A surface that mixes exposed leucines with charged side chains sets an antibody a chemical problem: it has to cover the greasy patches while finding partners for any charges it takes out of water. This largely helical site belongs to a bacterial MarR family transcriptional regulator.

Target sequence: MAVGLQPSRLLAAHLQMERQEGLTLFKLTADAQARLEDLLVRLKGVGLTSEEQAELDAMAELDRIFTYINAQLALAQGQASGP

Starting antibody Fv: VH: QVQLVESGGVVVQPGGSLRLSCAASGFNFGDYEMHWVRQAPGKGLEWVSLISGSGSSTHYSDSVKGRFTISRDNSKNSLYLQMNSLRTEDTALYYCAKDAFFFQGGYRFDAWGQGTLVTVSS VL: QSVLTQPPSASGTPGQRVTISCSGSSASIRYNDVNWYQHLPGTAPKLLIYSNNKRPSGVPDRFSGSKSGTSASLAISGLQSEDEADYYCAAVDSSGLAVFGGGTKLTVL

The two are predicted to dock like this:
């Protein structure tokens, strides 16, 4: 739908969890980050194919989802443990 | 040279509708997320909406959700904002902005237009 | 109310250093990047600092950014009359979408 790939299939290859200051944060894997950087180099150079554009759109949505989840985790920690 | 030119801002009555346009040039328009950002008189910048490069994904601030619709036509290098059920608090200078794609919880607006003024008044 | 809090105004004299603060939360600033925008009257906003402390090409090195904890700061050294503008920090809100601070009007005395 909004992305050309199913979110559930993307998580296994693209999600890692990292501990920071008592929180478990959701981030792109190193491989996914490397692929993203390659797409961004192509974007600034020759441009993207339609398949590469769909991939970049999907990764942008994953980043937004992770950012949302991490924001909720940070808010919950602040409410439970103070400032 | 990257250029964004907004148009369509006029005076409208509350409850009315208006469509804004943004003409883009100097970059591969269809490759980039595009955003609308507005500034009400005497106020700061407020993010309004985004649309993905392909147009497959849209997001809205809570203040406009359900009333505004962002869209794009990549064959015309054009971004649009359809504004319905306008309110006096929607009065603002509306900017079109290009997102340079910076991931890990950030948005980098590296090019902006000059804005188009929408006035919603009785 | 803005998720990102800035002082509404700041001032300095030519040649001096001015700092503008931006306070947020763990949901906005601690784990996410902060960008800064300059908005000169009658012009388009301009990206001034990205990724907390990096300058785009064409931005003078007298502009610098930093971030610590839930706060970010923009510093302007060697203040010039053309630096008189509104300055906005930007990051993400609790929904993971863009948000701007309320803005700081810098006056050069």
């Amino acid at each position: 739908m909004a992305v050309g790939l199913q979110p559930s299939r993307l998580l296994a290859a693209h999600l890692q969890m990292e501990r920071q200051e008592g929180l478990t944060l959701f981030k792109l894997t190193a491989d996914a980050q490397a692929r993203l950087e390659d797409l961004l180099v192509r974007l600034k150079g020759v441009g993207l194919t339609s398949e590469e554009q769909a991939e970049l759109d999907a990764m942008a949505e994953l980043d937004r989802i992770f950012t949302y989840i991490n924001a909720q985790l940070a808010l919950a920690q602040g409410q439970a443990s103070g400032p | 040279q990257v250029q964004l030119v907004e148009s369509g801002g006029v005076v409208v009555q509350p409850g009315g509708s208006l469509r804004l346009s943004c003409a883009a040039s100097g970059f591969n328009f269809g490759d980039y997320e595009m955003h609308w950002v507005r500034q009400a008189p005497g106020k700061g910048l407020e993010w309004v909406s985004l649309i993905s490069g392909s147009g497959s994904s849209t997001h809205y601030s809570d203040s406009v959700k359900g009333r505004f619709t962002i869209s794009r036509d990549n064959s015309k290098n054009s971004l649009y904002l359809q504004m319905n059920s306008l309110r006096t608090e929607d009065t603002a200078l509306y900017y079109c902005a290009k997102d340079a794609f910076f991931f890990q919880g950030g948005y980098r607006f590296d090019a902006w237009g000059q804005g188009t003024l929408v006035t919603v008044s009785s | 109310q803005s998720v990102l809090t800035q002082p509404p105004s700041a001032s300095g004299t030519p040649g001096q250093r001015v700092t503008i603060s931006c306070s947020g939360s763990s949901a906005s600033i601690r784990y996410n990047d902060v960008n800064w925008y300059q908005h000169l009257p009658g012009t388009a906003p301009k990206l001034l600092i990205y990724s907390n402390n990096k300058r785009p090409s064409g931005v003078p090195d007298r502009f610098s950014g930093s971030k610590s904890g839930t706060s970010a700061s923009l510093a302007i050294s060697g203040l010039q009359s053309e630096d008189e503008a509104d300055y906005y920090c930007a990051a993400v809100d609790s929904s993971g979408l863009a948000v701007f601070g309320g803005g700081t009007k810098l006056t050069v005395l």

No assay was involved: every structure was predicted, and a computed interface score decided each outcome. Residues are numbered sequentially along each chain, not by an antibody convention.

In the starting model, heavy-chain CDR-H2 faced target Asp57 and Glu61, while CDR-H3 laid phenylalanines against target Leu36, Leu40, Leu43 and Leu56. Light-chain CDR-L1 reached the strands around target Leu23. Each candidate was made from, and compared with, the best design so far, called the incumbent.

## Candidate 1: heavy-chain 104

Heavy-chain Gln104→Asn gave a poorer predicted binder. The glutamine's backbone had hydrogen-bonded to target Asp63, whereas asparagine held no consistent contact. Since that bond came from the backbone, the shorter side chain may have acted indirectly, by changing how CDR-H3 sat.

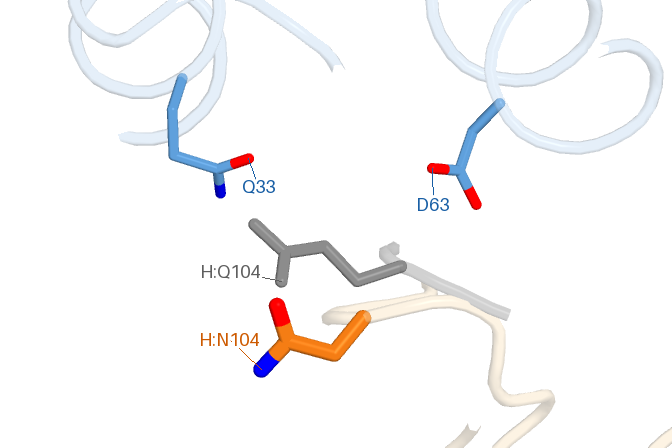
Heavy-chain Gln104→Asn, with the old side chain in gray, the new one in orange, and target Gln33 and Asp63 in blue. Only one of the repeated predictions is pictured each time, with dashes for its possible hydrogen bonds; some don't hold up in repeat predictions, and the text doesn't count them.

## Candidate 2: heavy-chain 54

Heavy-chain Ser54→Tyr was predicted to improve binding and became the incumbent. This CDR-H2 position gave up its side-chain hydrogen bond to target Asp57 but kept the backbone one, and the ring spread over target Val3, Ser50, Gln53, Ala54 and Asp57. The backbones of heavy-chain Gly55 and Ser56 also gained bonds to that aspartate, so broader coverage and a better-seated loop probably both helped.

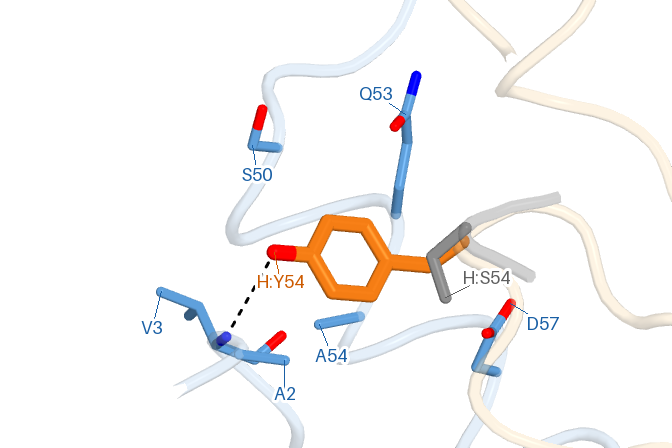
Heavy-chain Ser54→Tyr among target Val3, Ser50, Gln53, Ala54 and Asp57.

## Candidate 3: heavy-chain 53

Heavy-chain Gly53→Lys was far inferior by the score. A salt bridge to target Asp57 replaced a backbone hydrogen bond, but heavy-chain Ser52 lost its own bond to that residue, and heavy-chain Asp31 let go of target Leu48. The new charge pair apparently could not repay the disturbance around it.

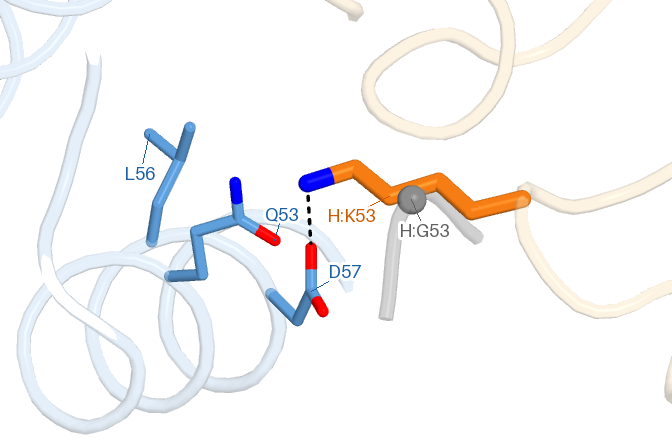
Heavy-chain Gly53→Lys beside target Gln53, Leu56 and Asp57.

## Candidate 4: heavy-chain 55

Heavy-chain Gly55→Pro was predicted to destabilize the complex severely. Glycine's backbone had bonded to target Asp57; with proline, the antibody could not be placed reliably. Proline lacks an amide hydrogen and restricts backbone angles, and either property could have spoiled this turn.

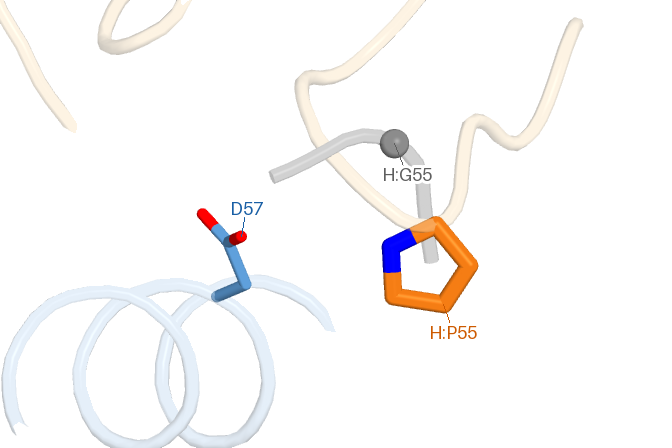
Heavy-chain Gly55→Pro with target Asp57.

## Candidate 5: light-chain 31

Light-chain Tyr31→Phe made a better predicted binder and was carried forward. The CDR-L1 ring still lay against target Gln20, Glu21, Leu23 and Leu25, though not Ala74 in this model, and light-chain Arg30 gained a hydrogen bond to the backbone of target Glu21. The hydroxyl had no evident bonding partner, so removing it plausibly suited this leucine patch.

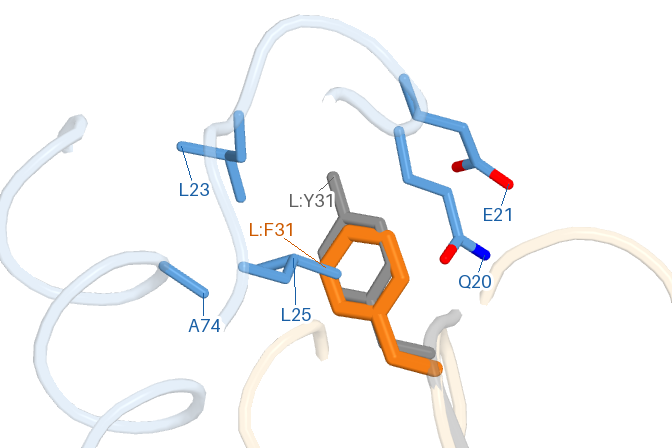
Light-chain Tyr31→Phe with target Gln20, Glu21, Leu23, Leu25 and Ala74.

## Candidate 6: light-chain 98

With light-chain Ala98→Thr, the antibody was expected to be a weaker binder. Neither residue at this CDR-L3 position made lasting contact with the target. Heavy-chain Ser56 lost its packing against target Asp57, but the contacts offer no clear link to the mutation.

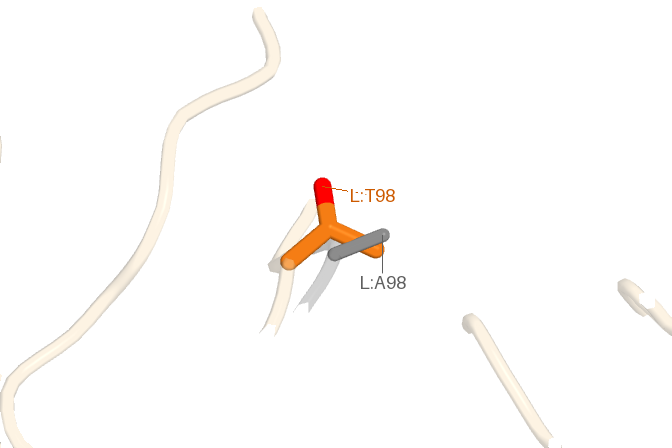
Light-chain Ala98→Thr, with no target residue near enough to draw.

## Candidate 7: heavy-chain 56, light-chain 30 and 94

Together, heavy-chain Ser56→Tyr, light-chain Arg30→Glu and light-chain Ser94→Asp were predicted to impair binding greatly. Heavy-chain Ser56 had hydrogen-bonded to target Asp57, light-chain Arg30 had formed a salt bridge with target Glu21, and light-chain Ser94 had only grazed the target. No trustworthy arrangement emerged afterward. Repulsion between glutamates is a reasonable suspect, but no mutation was isolated.

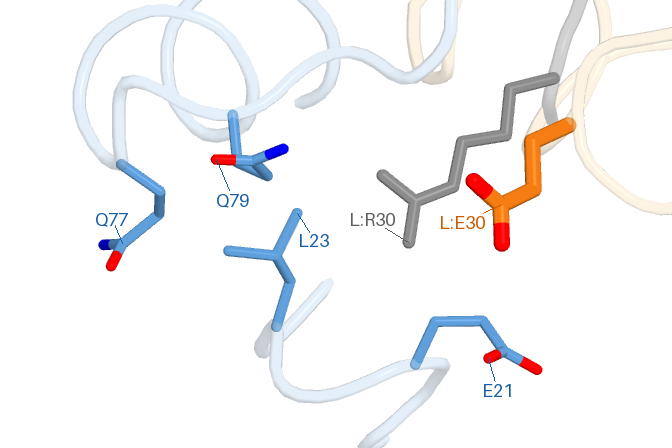
Light-chain Arg30→Glu with target Glu21, Leu23, Gln77 and Gln79.

## Candidate 8: heavy-chain 56

Heavy-chain Ser56→Gln produced a much poorer predicted binder. Serine had held target Asp57 through both backbone and hydroxyl. Glutamine found no stable partner, and heavy-chain Gly55 lost its bond to the aspartate too. A short hydroxyl side chain seems to have the reach this carboxylate needs.

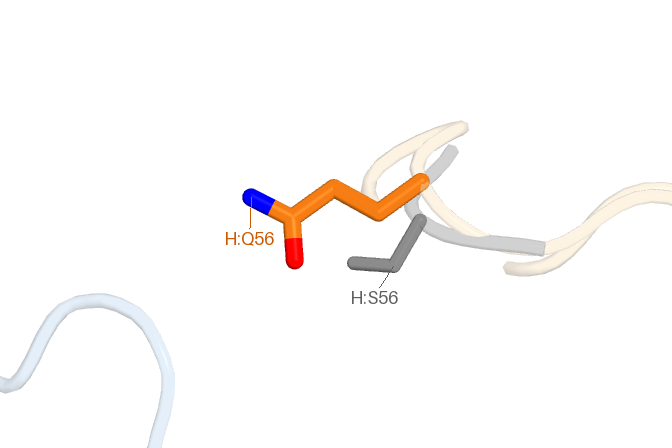
Heavy-chain Ser56→Gln, with the old binder overlaid on the new pose and no target residue close enough to show.

## Candidate 9: heavy-chain 31

Heavy-chain Asp31→Val, in CDR-H1, was inferior by the score. Valine preserved the packing against target Leu43 and Leu48 but could not reproduce the hydrogen bonds to target Gln53 and the Leu48 backbone. Even beside leucines, the polar contacts appeared to be worth more than added hydrophobicity.

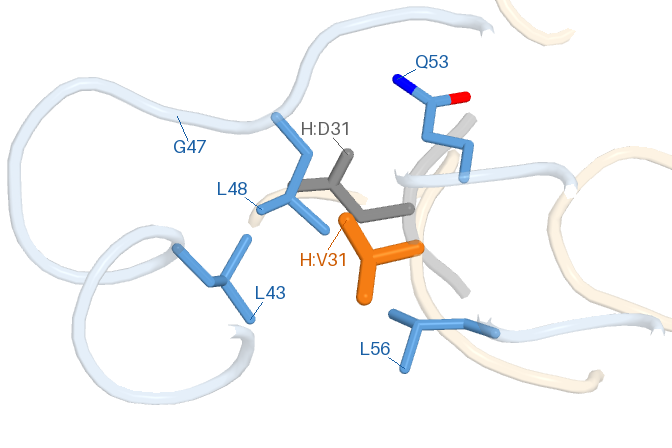
Heavy-chain Asp31→Val near target Leu43, Leu48 and Gln53.

## Candidate 10: heavy-chain 56 and 57, light-chain 31

A far weaker binder was expected from combining heavy-chain Ser56→Lys, heavy-chain Ser57→Trp and light-chain Phe31→Ser. Lysine merely brushed target Asp57, where serine had bonded. Tryptophan exchanged a hydrogen bond to target Glu61 for packing, and the new light-chain serine hardly reached target Leu23 and Leu25. Light-chain Arg30 also lost its salt bridge. Any of these losses could have contributed.

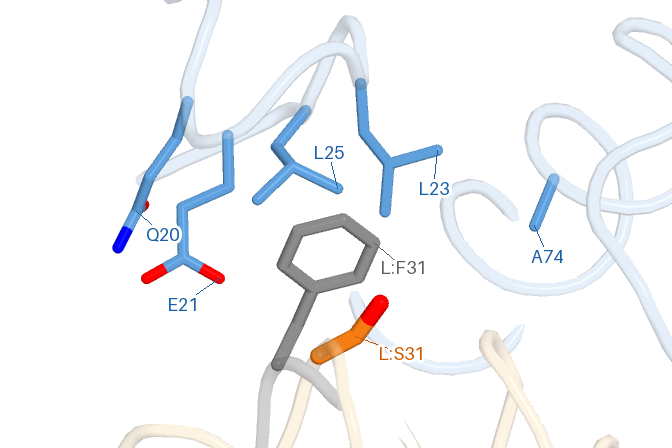
Light-chain Phe31→Ser with target Gln20, Glu21, Leu23, Leu25 and Ala74.

## Candidate 11: heavy-chain 53 and 54, light-chain 94

Heavy-chain Gly53→Asp and Tyr54→Gly, joined by light-chain Ser94→His, were predicted to destabilize the complex sharply. In a shifted pose, the new aspartate sat near the like charge of target Asp57, and the tyrosine's contacts were gone. Histidine met target Leu75 and made a backbone bond to target Gln72. Repulsion and lost packing probably outweighed any gain, though their shares are unknown.

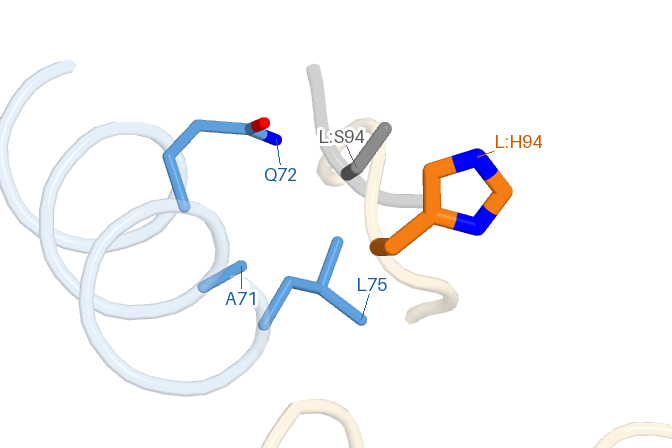
Light-chain Ser94→His beside target Ala71, Gln72 and Leu75.

## Candidate 12: heavy-chain 53, 57 and 100

The heavy-chain combination Gly53→Tyr, Ser57→Thr and Ala100→Asp was superior by the score and became the incumbent. The pose moved, and the new tyrosine reached target Leu40, Leu43 and Leu56 while retaining the backbone bond to target Asp57. Threonine rested against target Glu61 in place of a hydrogen bond, and the CDR-H3 aspartate had no persistent contact.

Meanwhile, heavy-chain Asp31 left target Leu48 and Gln53 for Lys44. Covering the leucines with a ring is an attractive explanation, but the gain can be credited only to the whole set.

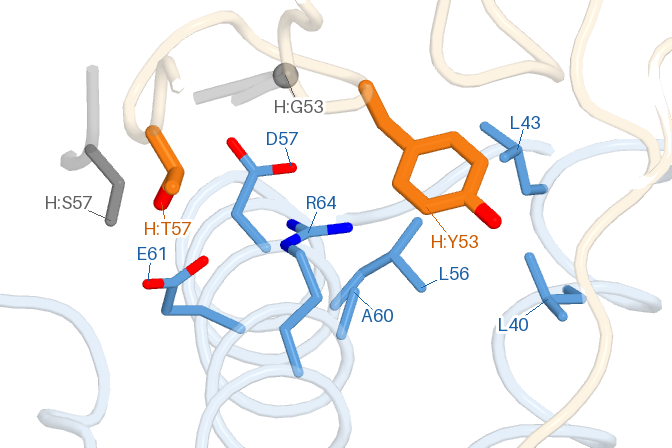
Heavy-chain Gly53→Tyr and Ser57→Thr with target Leu40, Leu43, Leu56, Asp57 and Glu61.

## Candidate 13: heavy-chain 52

Heavy-chain Ser52→Tyr was predicted to impair binding badly. Tyrosine hydrogen-bonded to target Glu61 and Arg64 but abandoned serine's bond to target Asp57. Heavy-chain Leu50 lost contact with target Arg64, as did heavy-chain Tyr53 with target Leu40, suggesting that the ring crowded the loop.

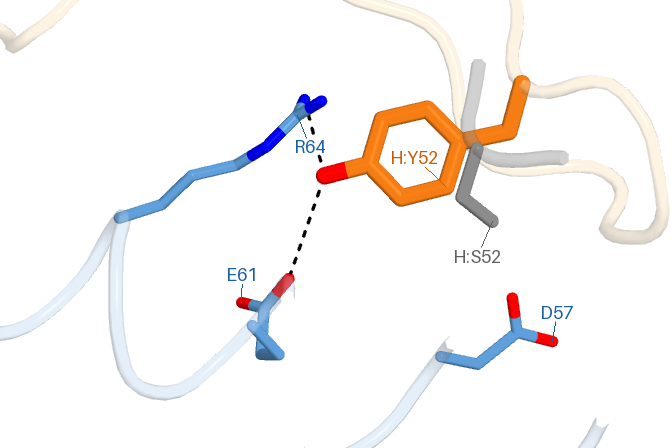
Heavy-chain Ser52→Tyr near target Asp57, Glu61 and Arg64.

## Candidate 14: light-chain 31

Light-chain Phe31→Arg yielded a poorer predicted binder. Arginine still touched target Leu23 and Leu25, adding a salt bridge to target Glu21 and a bond to the Gln20 backbone. However, light-chain Arg30 lost hydrogen bonds to target Gln77 and the Glu21 backbone. The adjacent arginines may have competed, and a nonpolar ring probably suited the leucines better.

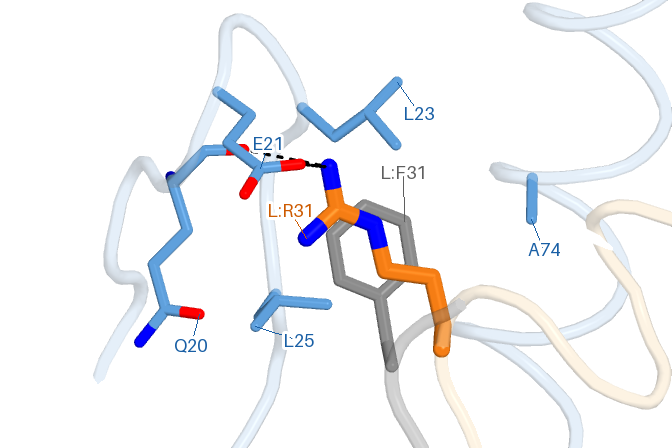
Light-chain Phe31→Arg with target Gln20, Glu21, Leu23, Leu25 and Ala74.

## Candidate 15: heavy-chain 52

After heavy-chain Ser52→Leu, the design was expected to be a much weaker binder. Leucine leaned on target Asp57 and Glu61 without replacing serine's hydrogen bond. Pressing hydrocarbon against carboxylates likely cost them water and gave little back.

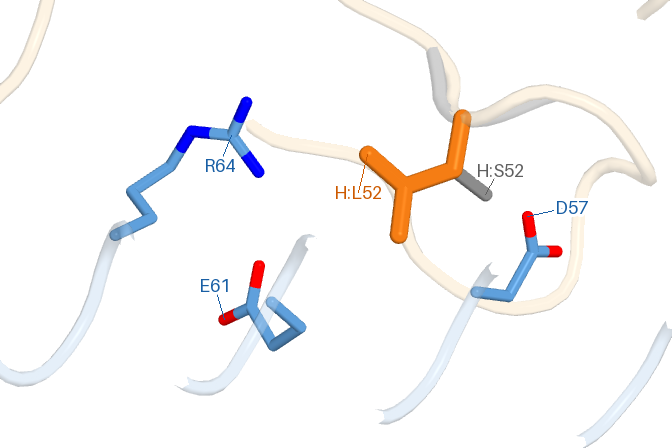
Heavy-chain Ser52→Leu beside target Asp57, Glu61 and Arg64.

## Candidate 16: heavy-chain 52, 56 and 100

Heavy-chain Ser52→Pro, Ser56→Ile and Asp100→Ser were jointly inferior by the score. Proline and isoleucine stayed against target Asp57, and isoleucine kept the backbone bond, but the serine hydroxyl bonds vanished. Heavy-chain position 100 still had no regular partner, while heavy-chain Tyr53 and Tyr54 slipped off target Leu43. The missing hydroxyls are a plausible cause, although this combination cannot establish it.

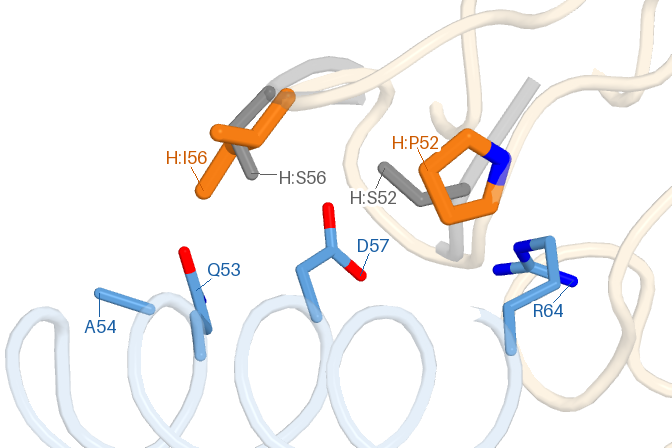
Heavy-chain Ser56→Ile and Ser52→Pro with target Gln53, Ala54, Asp57 and Arg64.

## Candidate 17: heavy-chain 50

Heavy-chain Leu50→Asp was predicted to destabilize the complex greatly. Packing against target Arg64 became a salt bridge, while heavy-chain Gly55 lost its bond to target Asp57. Heavy-chain Glu33 already paired with that arginine, so another carboxylate may have cost more to bury than it returned.

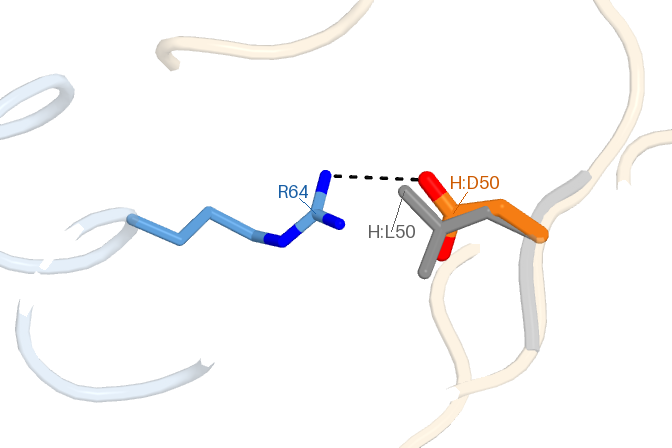
Heavy-chain Leu50→Asp with target Arg64.

## What the predictions favor

Candidate 12 was the best design overall, and a far better predicted binder than the start. It carried heavy-chain Gly53→Tyr, Ser54→Tyr, Ser57→Thr and Ala100→Asp, plus light-chain Tyr31→Phe.

Final sequence: VH: QVQLVESGGVVVQPGGSLRLSCAASGFNFGDYEMHWVRQAPGKGLEWVSLISYYGSTTHYSDSVKGRFTISRDNSKNSLYLQMNSLRTEDTALYYCAKDDFFFQGGYRFDAWGQGTLVTVSS VL: QSVLTQPPSASGTPGQRVTISCSGSSASIRFNDVNWYQHLPGTAPKLLIYSNNKRPSGVPDRFSGSKSGTSASLAISGLQSEDEADYYCAAVDSSGLAVFGGGTKLTVL

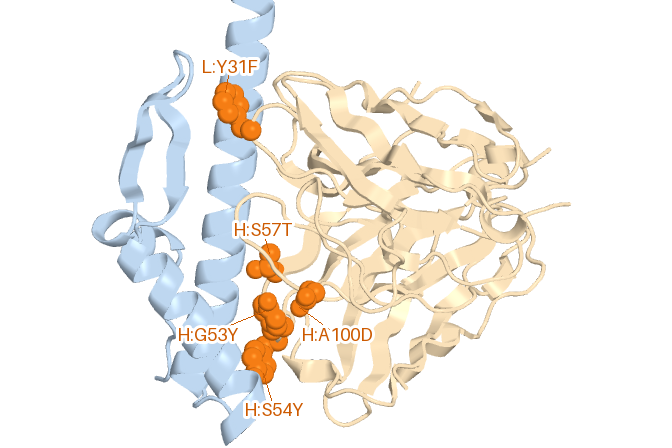
The final complex, with the target in pale blue, the binder in pale orange and the side chains that differ from the start as orange spheres.

The predictions favor a CDR-H2 that surrounds target Asp57 with hydrogen bonds, using small hydroxyl side chains at heavy-chain 52 and 56 and the backbone from 53 through 56, with glycine retained at 55. They also favor aromatic coverage: tyrosine at heavy-chain 54 and phenylalanine at light-chain 31, the latter over target Leu23 and Leu25. Tyrosine at heavy-chain 53 fits this pattern, though it was tested only in combination.

Elsewhere, the modelled interface rests on heavy-chain Phe101 and Phe103 around target Leu36, the heavy-chain Gln104 backbone at target Asp63, and heavy-chain Leu50 against target Arg64. Salt bridges join heavy-chain Glu33 to target Arg64 and light-chain Arg30 to target Glu21.

The predictions argue against bulky or nonpolar replacements for heavy-chain Ser52 and Ser56, proline at heavy-chain 55, and charges added simply because an opposite charge is nearby. Each single mutation that formed a salt bridge of its own displaced existing hydrogen bonds and gave a poorer predicted binder.